Scientist: How does a small helical binder cover a surface that mixes greasy side chains, charges and exposed loop backbone? That is the problem at this site on a globin.

Target: MTEPQTTTLYEAIGGDATVRALTQRFYELMDSLPEAARCRAVHPPDLTGSEEKFYEYLTGWLGGPPIYVQKRGHPMLRRRHFIAGIGPAERDEWLFCFTRALEETVSHPKLREIILEPITRLAHHMQNKE

Starting minibinder: SAEERLREFLKQMPPEDARLYAAVFRSLVEAGGGNEEAARFALRAVKQMAYYMSDELYPLSAEDWQ

Modelled complex:
Amino acid sequence: MTEPQTTTLYEAIGGDATVRALTQRFYELMDSLPEAARCRAVHPPDLTGSEEKFYEYLTGWLGGPPIYVQKRGHPMLRRRHFIAGIGPAERDEWLFCFTRALEETVSHPKLREIILEPITRLAHHMQNKE
Amino acid sequence: SAEERLREFLKQMPPEDARLYAAVFRSLVEAGGGNEEAARFALRAVKQMAYYMSDELYPLSAEDWQ
């Protein structure tokens, strides 16, 4: 606060603690809300692995440490999701959970907007069914 | 300048994606104070986003990874 920062989105939203809270909340909502049942169904029964991968992904995506790439290489998200059968319902439910988790964990409205616009594009990119 | 480098970077992708990343760049520059340092950080952020979000490999330099 005492000095202007040319800072990453990762740092601006609160760093590791915020990304952990965001991804934890995202999967809590997906696991519990009837409104997300179709999205939940395309995920493995145990969400722990999915949560850790998404935390690693978002950390690097936001400009934090590139831990996903260091552990796993290039994400290749569409290629890796081809088998899952992602339709409009799964996409919309995914975005619903993400938007809500983002609202609960990132307080600054402009930062939420900056994050959400490309994430919405990503979710549409992952769709492989009509 | 970072803006010129952004334009060059965006030429390698479909126009729809280019428009998205241009909008993100502008938002980040504005949030960072509108100066060239903010623009350099915005360029890095956009290139990182594109790398993570696309199956196409948009190479990142060593500086981009820092």

Colleague: At the start, binder helix 2 lies along target Ile114, Pro118 and Arg121, helix 3 meets target Trp61, and the following loop reaches target His74 and Met76. All structures and outcomes here come from computational predictions, not measurements. Each mutant of the binder is compared with the template, the best design so far.

Scientist: What comes of Glu16 to Asp, Glu37 to Ala and Leu57 to Asp?

Colleague: The mutant ranks about level, so the template stays. The shorter Asp16 loses the salt bridge to target Arg121, Ala37 grazes target Thr6, and Asp57 leaves target His74 and Met76. The lost contacts seem dispensable in this combination.

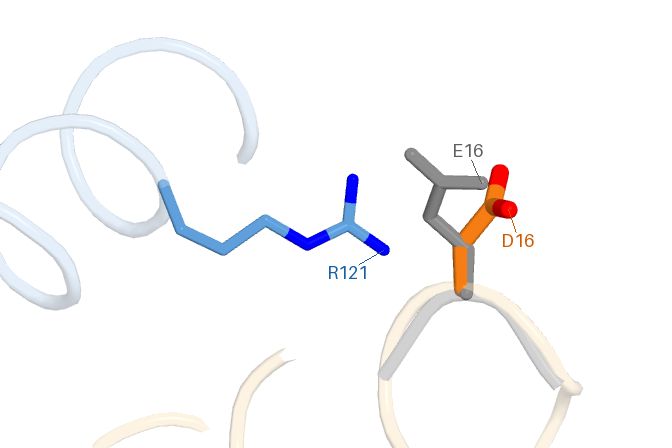
Glu16 to Asp near target Arg121, with the old side chain gray, the new one orange and target residues blue. Here and below, any dashes link polar atoms that lie close in one sampled model; the description keeps to bonds found in a majority of the models.

Scientist: And Glu16 to Gln, Leu28 to Tyr and Ser54 to Tyr?

Colleague: That ranks lower. Neutral Gln16 gives up the salt bridge, and Tyr28 keeps target Leu9 but loses Ile114. In the loop, Tyr54 trades a backbone hydrogen bond to target His74 for contact with His125. No single edit can be blamed from this mutant.

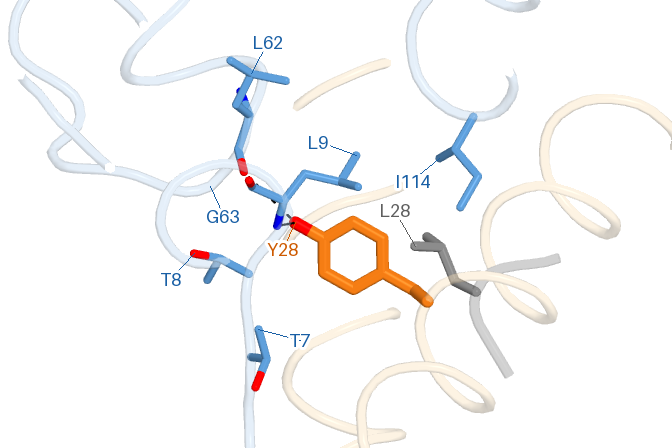
Leu28 to Tyr beside target Leu9 and Ile114.

Scientist: What about Leu57 to Pro, in the loop?

Colleague: The rank hardly moves. Proline keeps target His74 but loses Met76, and binder Asp55 drops its hydrogen bond to target Arg79. The edit is not kept.

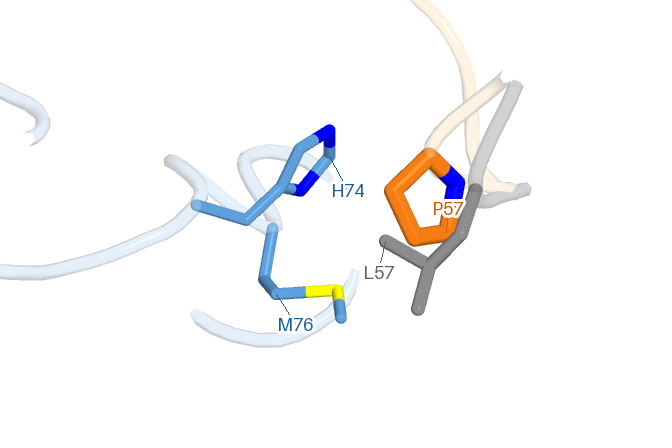
Leu57 to Pro near target His74 and Met76.

Scientist: Tyr21 to Trp, on helix 2?

Colleague: It ranks higher and becomes the template. Tyrosine has no stable contact, whereas the larger indole reaches target Pro118, and aromatic faces pair well with proline rings. Binder Met49 also gains target Leu9 and a backbone hydrogen bond to Trp61, while binder Met53 gains target Ile119, suggesting that the whole nonpolar patch seats better.

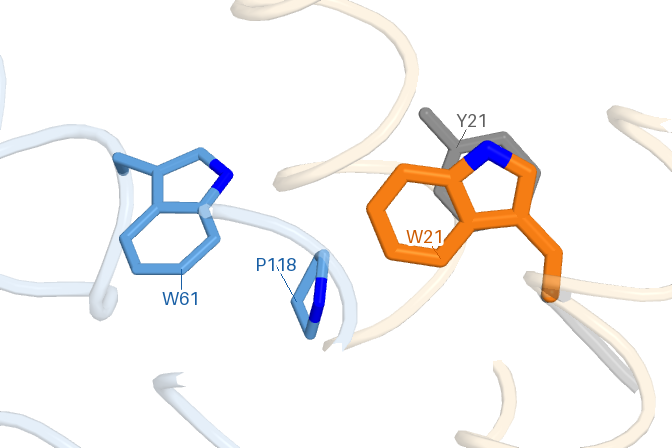
Tyr21 to Trp with target Trp61 and Pro118.

Scientist: How does Met53 to Phe fare, on helix 3?

Colleague: Far lower. Methionine nestles among target Trp61, Pro118, Ile119 and Leu122, while phenylalanine retains only Leu122, and binder Leu28 loses target Leu9. A rigid ring probably cannot follow the space that the flexible chain fills.

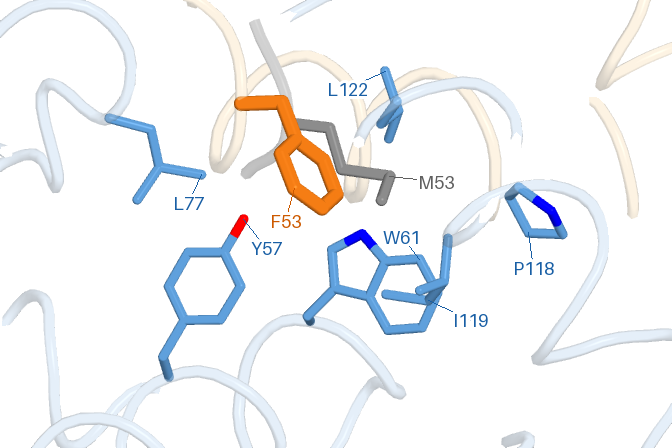
Met53 to Phe among target Trp61, Pro118, Ile119 and Leu122.

Scientist: And Tyr51 to Phe, on the same helix?

Colleague: It ranks much the same, and Tyr51 stays. Either residue rests against target His74 and makes a backbone hydrogen bond to it, so the hydroxyl appears to add little.

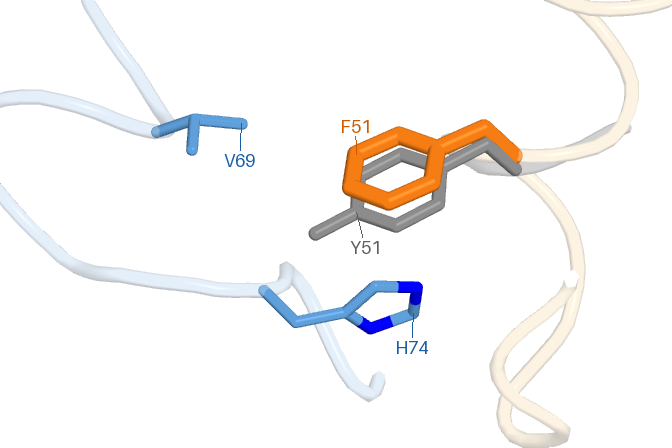
Tyr51 to Phe near target Val69 and His74.

Scientist: What does Asp17 to Trp do, on helix 2?

Colleague: The mutant ranks far lower. Asp17 only brushes target Arg121 in this template, though they form a salt bridge in the starting design. With tryptophan, the binder cannot be placed reliably, so contacts cannot tell us whether lost charge or added bulk is responsible.

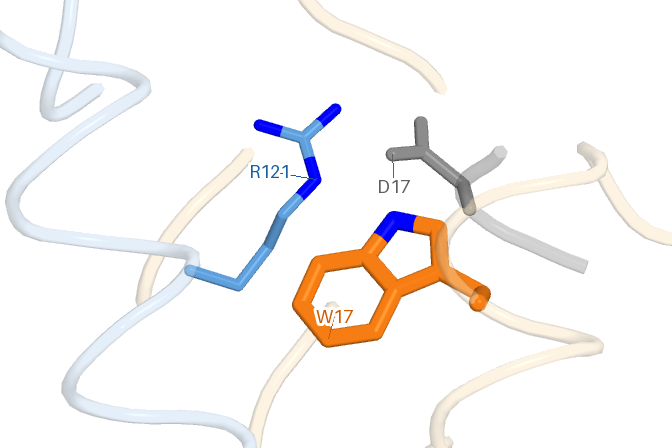
Asp17 to Trp near target Arg121, with the mutant laid onto the template's pose.

Scientist: Gln48 to Arg, on helix 3?

Colleague: This ranks higher and is carried forward. Glutamine merely skims target Gly60 and Gly63. Arginine hydrogen-bonds to the backbone of target Gly60 and Gly64 and lies against Gly60, Trp61 and Gly63. Its long reach and donor-rich tip plausibly suit a glycine-rich stretch, where backbone carbonyls are accessible.

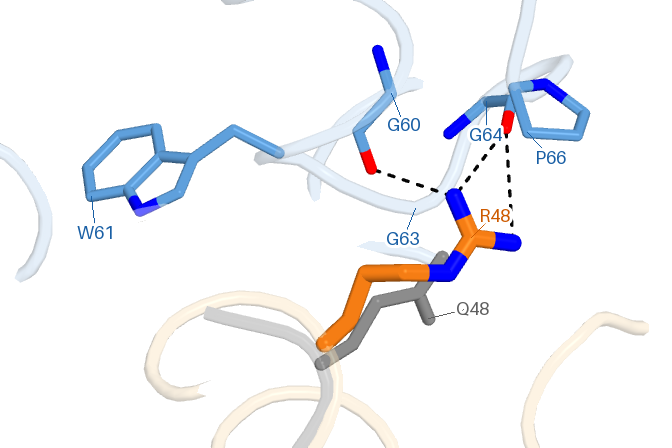
Gln48 to Arg beside target Gly60, Trp61, Gly63 and Gly64.

Scientist: What about Phe41 to Val, earlier in that helix?

Colleague: Its rank is essentially unchanged, so the template stands. Contact with target Thr7, Thr8 and Leu9 gives way to contact with Thr6, and binder Glu16 gains a salt bridge to target Arg121. The ring seems unnecessary.

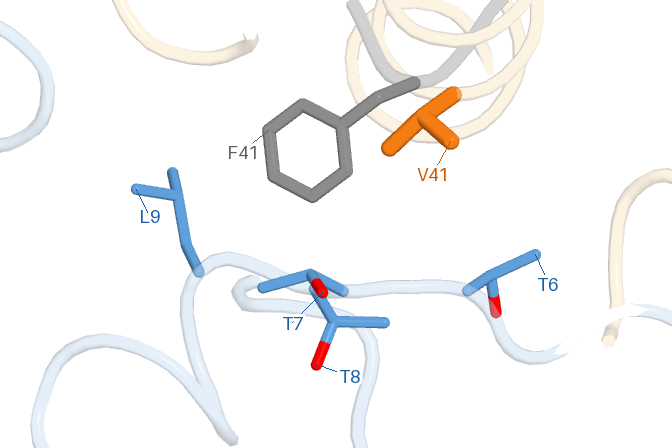
Phe41 to Val near target Thr6 through Leu9.

Scientist: And Met49 to Leu?

Colleague: That ranks far lower. Leucine still touches target Trp61 but loses the backbone hydrogen bond to it and the contact with Leu9. Binder Leu20, Ser27 and Arg48 shed contacts too. Both side chains are nonpolar, so leucine's shorter, branched shape is the likely problem.

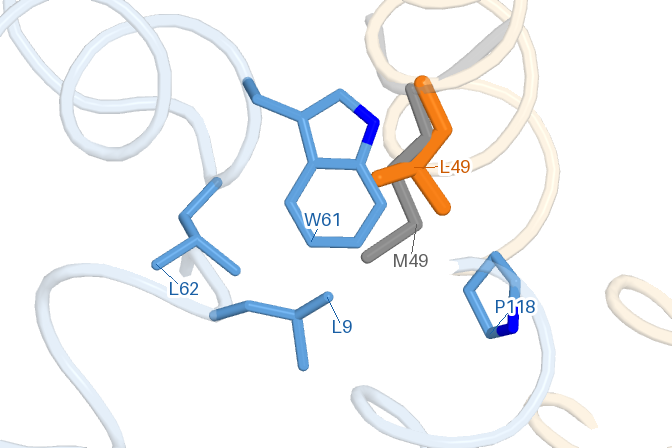
Met49 to Leu with target Leu9 and Trp61.

Scientist: What happens with Leu28 to Tyr alone?

Colleague: It falls far lower in rank. Leucine bridges target Leu9 and Ile114, whereas the mutant has no dependable predicted placement. A large ring with a polar tip may not fit this aliphatic spot, consistent with the earlier mutant containing Tyr28.

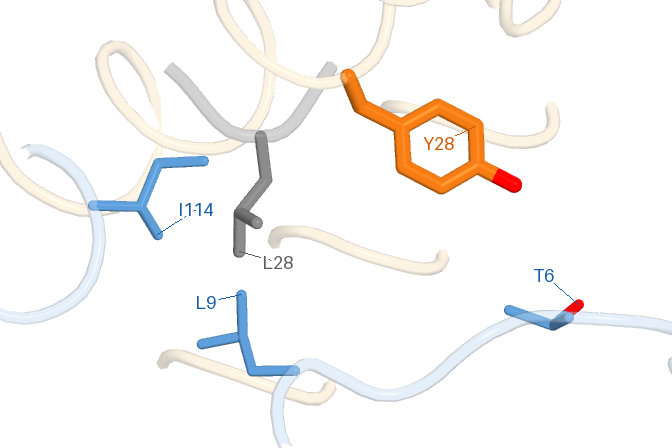
Leu28 to Tyr near target Thr6, Leu9 and Ile114.

Scientist: Asp17 to Ala, Ala23 to Glu and Met49 to Tyr?

Colleague: Together they rank far lower, and the binder's position is uncertain. The edits remove the charge paired with target Arg121, put an acid near target Glu117 and replace the methionine against target Leu9 and Trp61. Any of these could contribute.

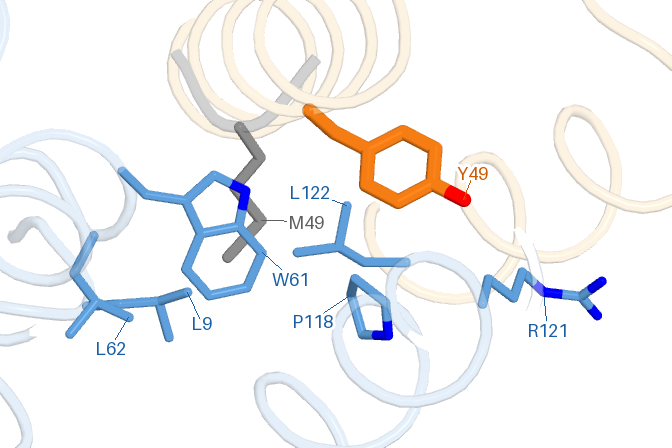
Met49 to Tyr near target Leu9, Trp61 and Pro118.

Scientist: How about Asp55 to Gly, in the loop?

Colleague: It ranks lower. Aspartate touches target Met76 and Arg78 and hydrogen-bonds to the backbone of Leu77, Arg78 and Arg79. Glycine makes only glancing contact, and binder Tyr51 and Ser54 lose their backbone hydrogen bonds to target His74. The carboxylate probably helps anchor the loop.

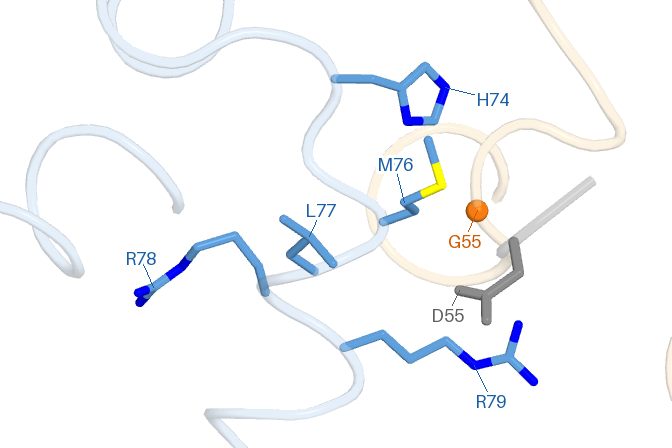
Asp55 to Gly beside target Met76 through Arg79.

Scientist: And Leu20 to Pro, on helix 2?

Colleague: This mutant ranks lower. Leucine spans target Glu117, Pro118 and Arg121, but proline reaches only Arg121. Binder Val24 and Ser27 also lose contacts, perhaps because proline, lacking an amide hydrogen, disturbs the helix.

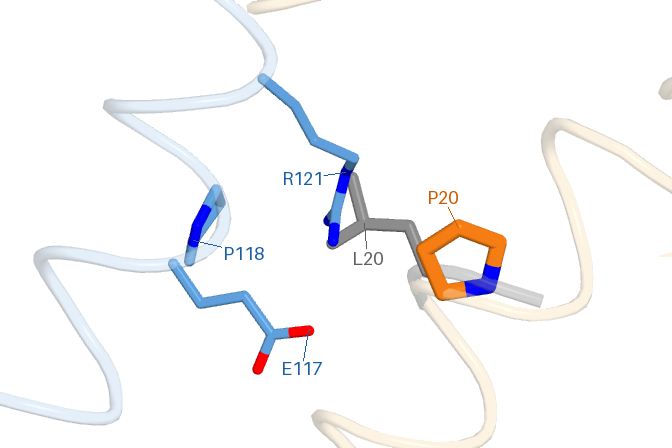
Leu20 to Pro with target Glu117, Pro118 and Arg121.

Scientist: What comes of Met53 to Asp?

Colleague: A far lower rank. Aspartate hydrogen-bonds to target Tyr57 and Trp61, yet of methionine's nonpolar contacts only Leu122 remains. Binder Leu20 and Trp21 also come away from target Pro118. The new bonds probably cannot repay the cost of burying a charge.

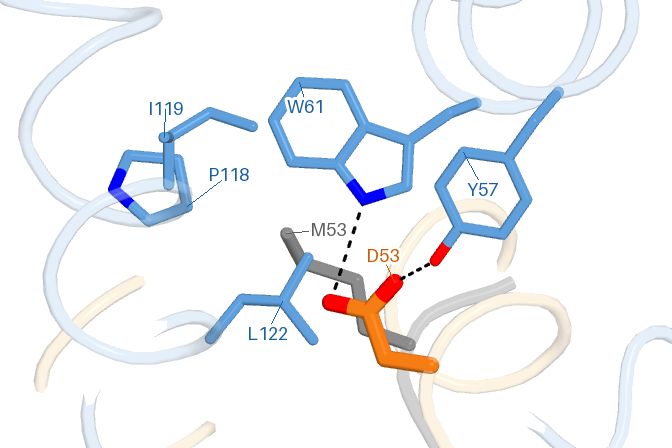
Met53 to Asp among target Tyr57, Trp61 and Leu122.

Scientist: Glu37 to Ala, Phe41 to Ala and Leu57 to Pro?

Colleague: The combination ranks higher and becomes the template. Neither alanine holds a steady contact, so the ring's contacts with target Thr7 through Leu9 vanish, while Pro57 keeps target His74 and Met76. Binder Ser54 swaps its backbone hydrogen bond to target His74 for a side-chain one, and binder Asp55 now bonds to target His125. The loop may sit better, but Pro57 alone makes little difference on an earlier template, so the credit stays with the set.

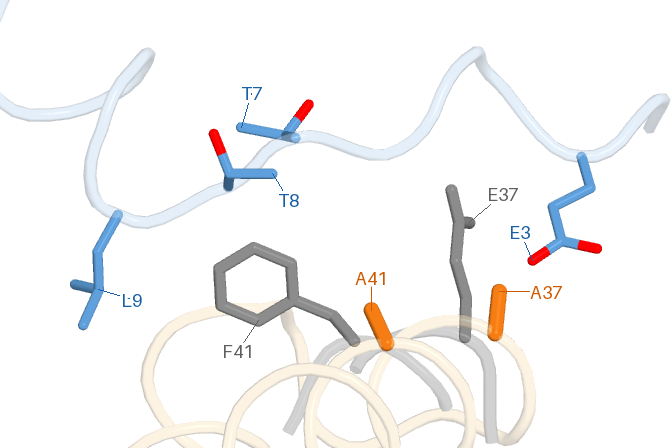
Phe41 to Ala and Glu37 to Ala near target Glu3 and Thr7 through Leu9.

Scientist: What about Glu16 to Asn, Ser27 to Val and Asp55 to His?

Colleague: They rank lower. Asn16 loses a backbone hydrogen bond to target Arg121, Val27 keeps target Ile114, and His55 loses the bond to target His125. A looser loop would fit the Gly55 result, though the effects are not separated here.

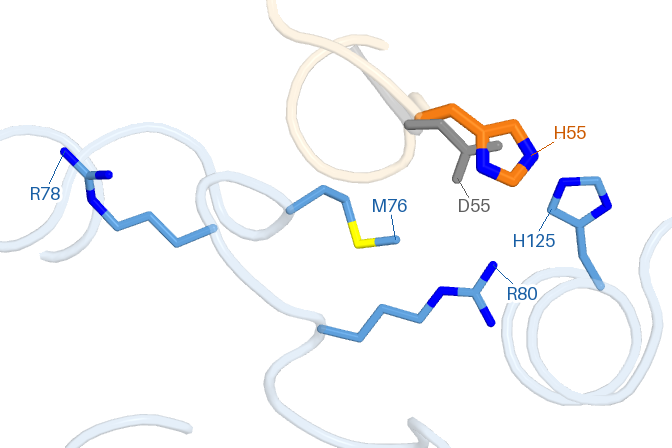
Asp55 to His near target Met76, Arg78 and His125.

Scientist: And Leu28 to Trp, Tyr52 to Phe and Met53 to Ile?

Colleague: That mutant ranks far lower. Trp28 adds target Leu111, Phe52 loses target Pro75, and Ile53 loses target Ile119. Most contacts survive, so they do not readily explain so large a drop.

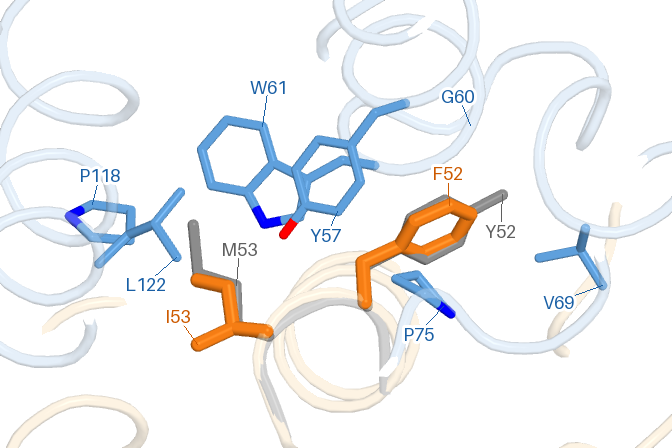
Tyr52 to Phe and Met53 to Ile with target Tyr57, Trp61, Pro75 and Leu122.

Scientist: How do Arg40 to Lys, Arg44 to Glu and Asp55 to Leu fare?

Colleague: They rank lower than the template. Binder positions 40 and 44 have little or no contact before or after. Leu55 touches target His125 and Met126 but cannot supply aspartate's hydrogen bond. The binder shifts, its Pro57 leaving target His74 and Met76 and its Trp65 leaving target Pro66, possibly because the loop has lost an anchor.

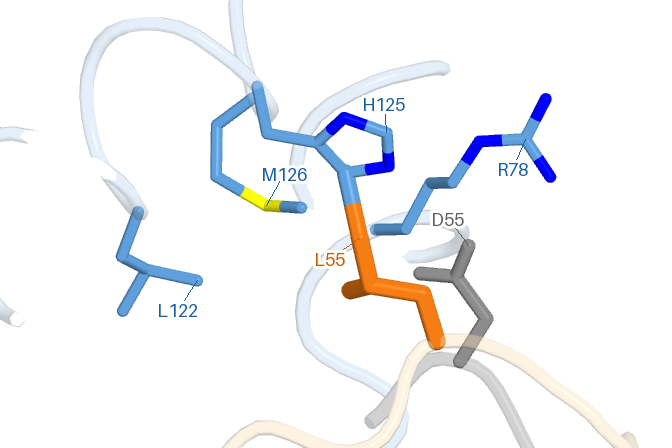
Asp55 to Leu beside target His125 and Met126.

Scientist: Which design is best overall?

Colleague: The one carrying Tyr21 to Trp, Glu37 to Ala, Phe41 to Ala, Gln48 to Arg and Leu57 to Pro. It ranks far higher than the start, with a confidently predicted interface.

Final binder: SAEERLREFLKQMPPEDARLWAAVFRSLVEAGGGNEAAARAALRAVKRMAYYMSDEPYPLSAEDWQ

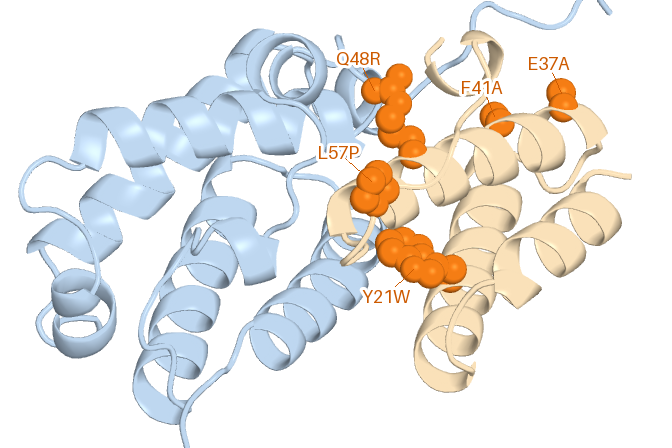
The final complex, with the target pale blue, the binder pale orange and side chains that differ from the start as orange spheres.

Scientist: So what does this target want from a binder?

Colleague: The predictions favor a closely fitted nonpolar core: flexible binder Met49 and Met53 around target Trp61, binder Leu20 and a broad aromatic Trp21 against target Pro118, and compact binder Leu28 between target Leu9 and Ile114. Binder Tyr52 also makes extensive contact, though it is never edited alone.

Around that core, they favor polar anchors: binder Arg48 at the target's glycine-rich backbone, binder Asp17 facing target Arg121, and binder Asp55 bonding to target His125 or the backbone around Arg78. Binder positions 37, 41 and 57 are more forgiving, and 51 can do without its hydroxyl. The predictions disfavor a ring or a negative charge at 53, leucine at 49, bulky aromatics at 17 or 28, proline at 20 and loss of the carboxylate at 55.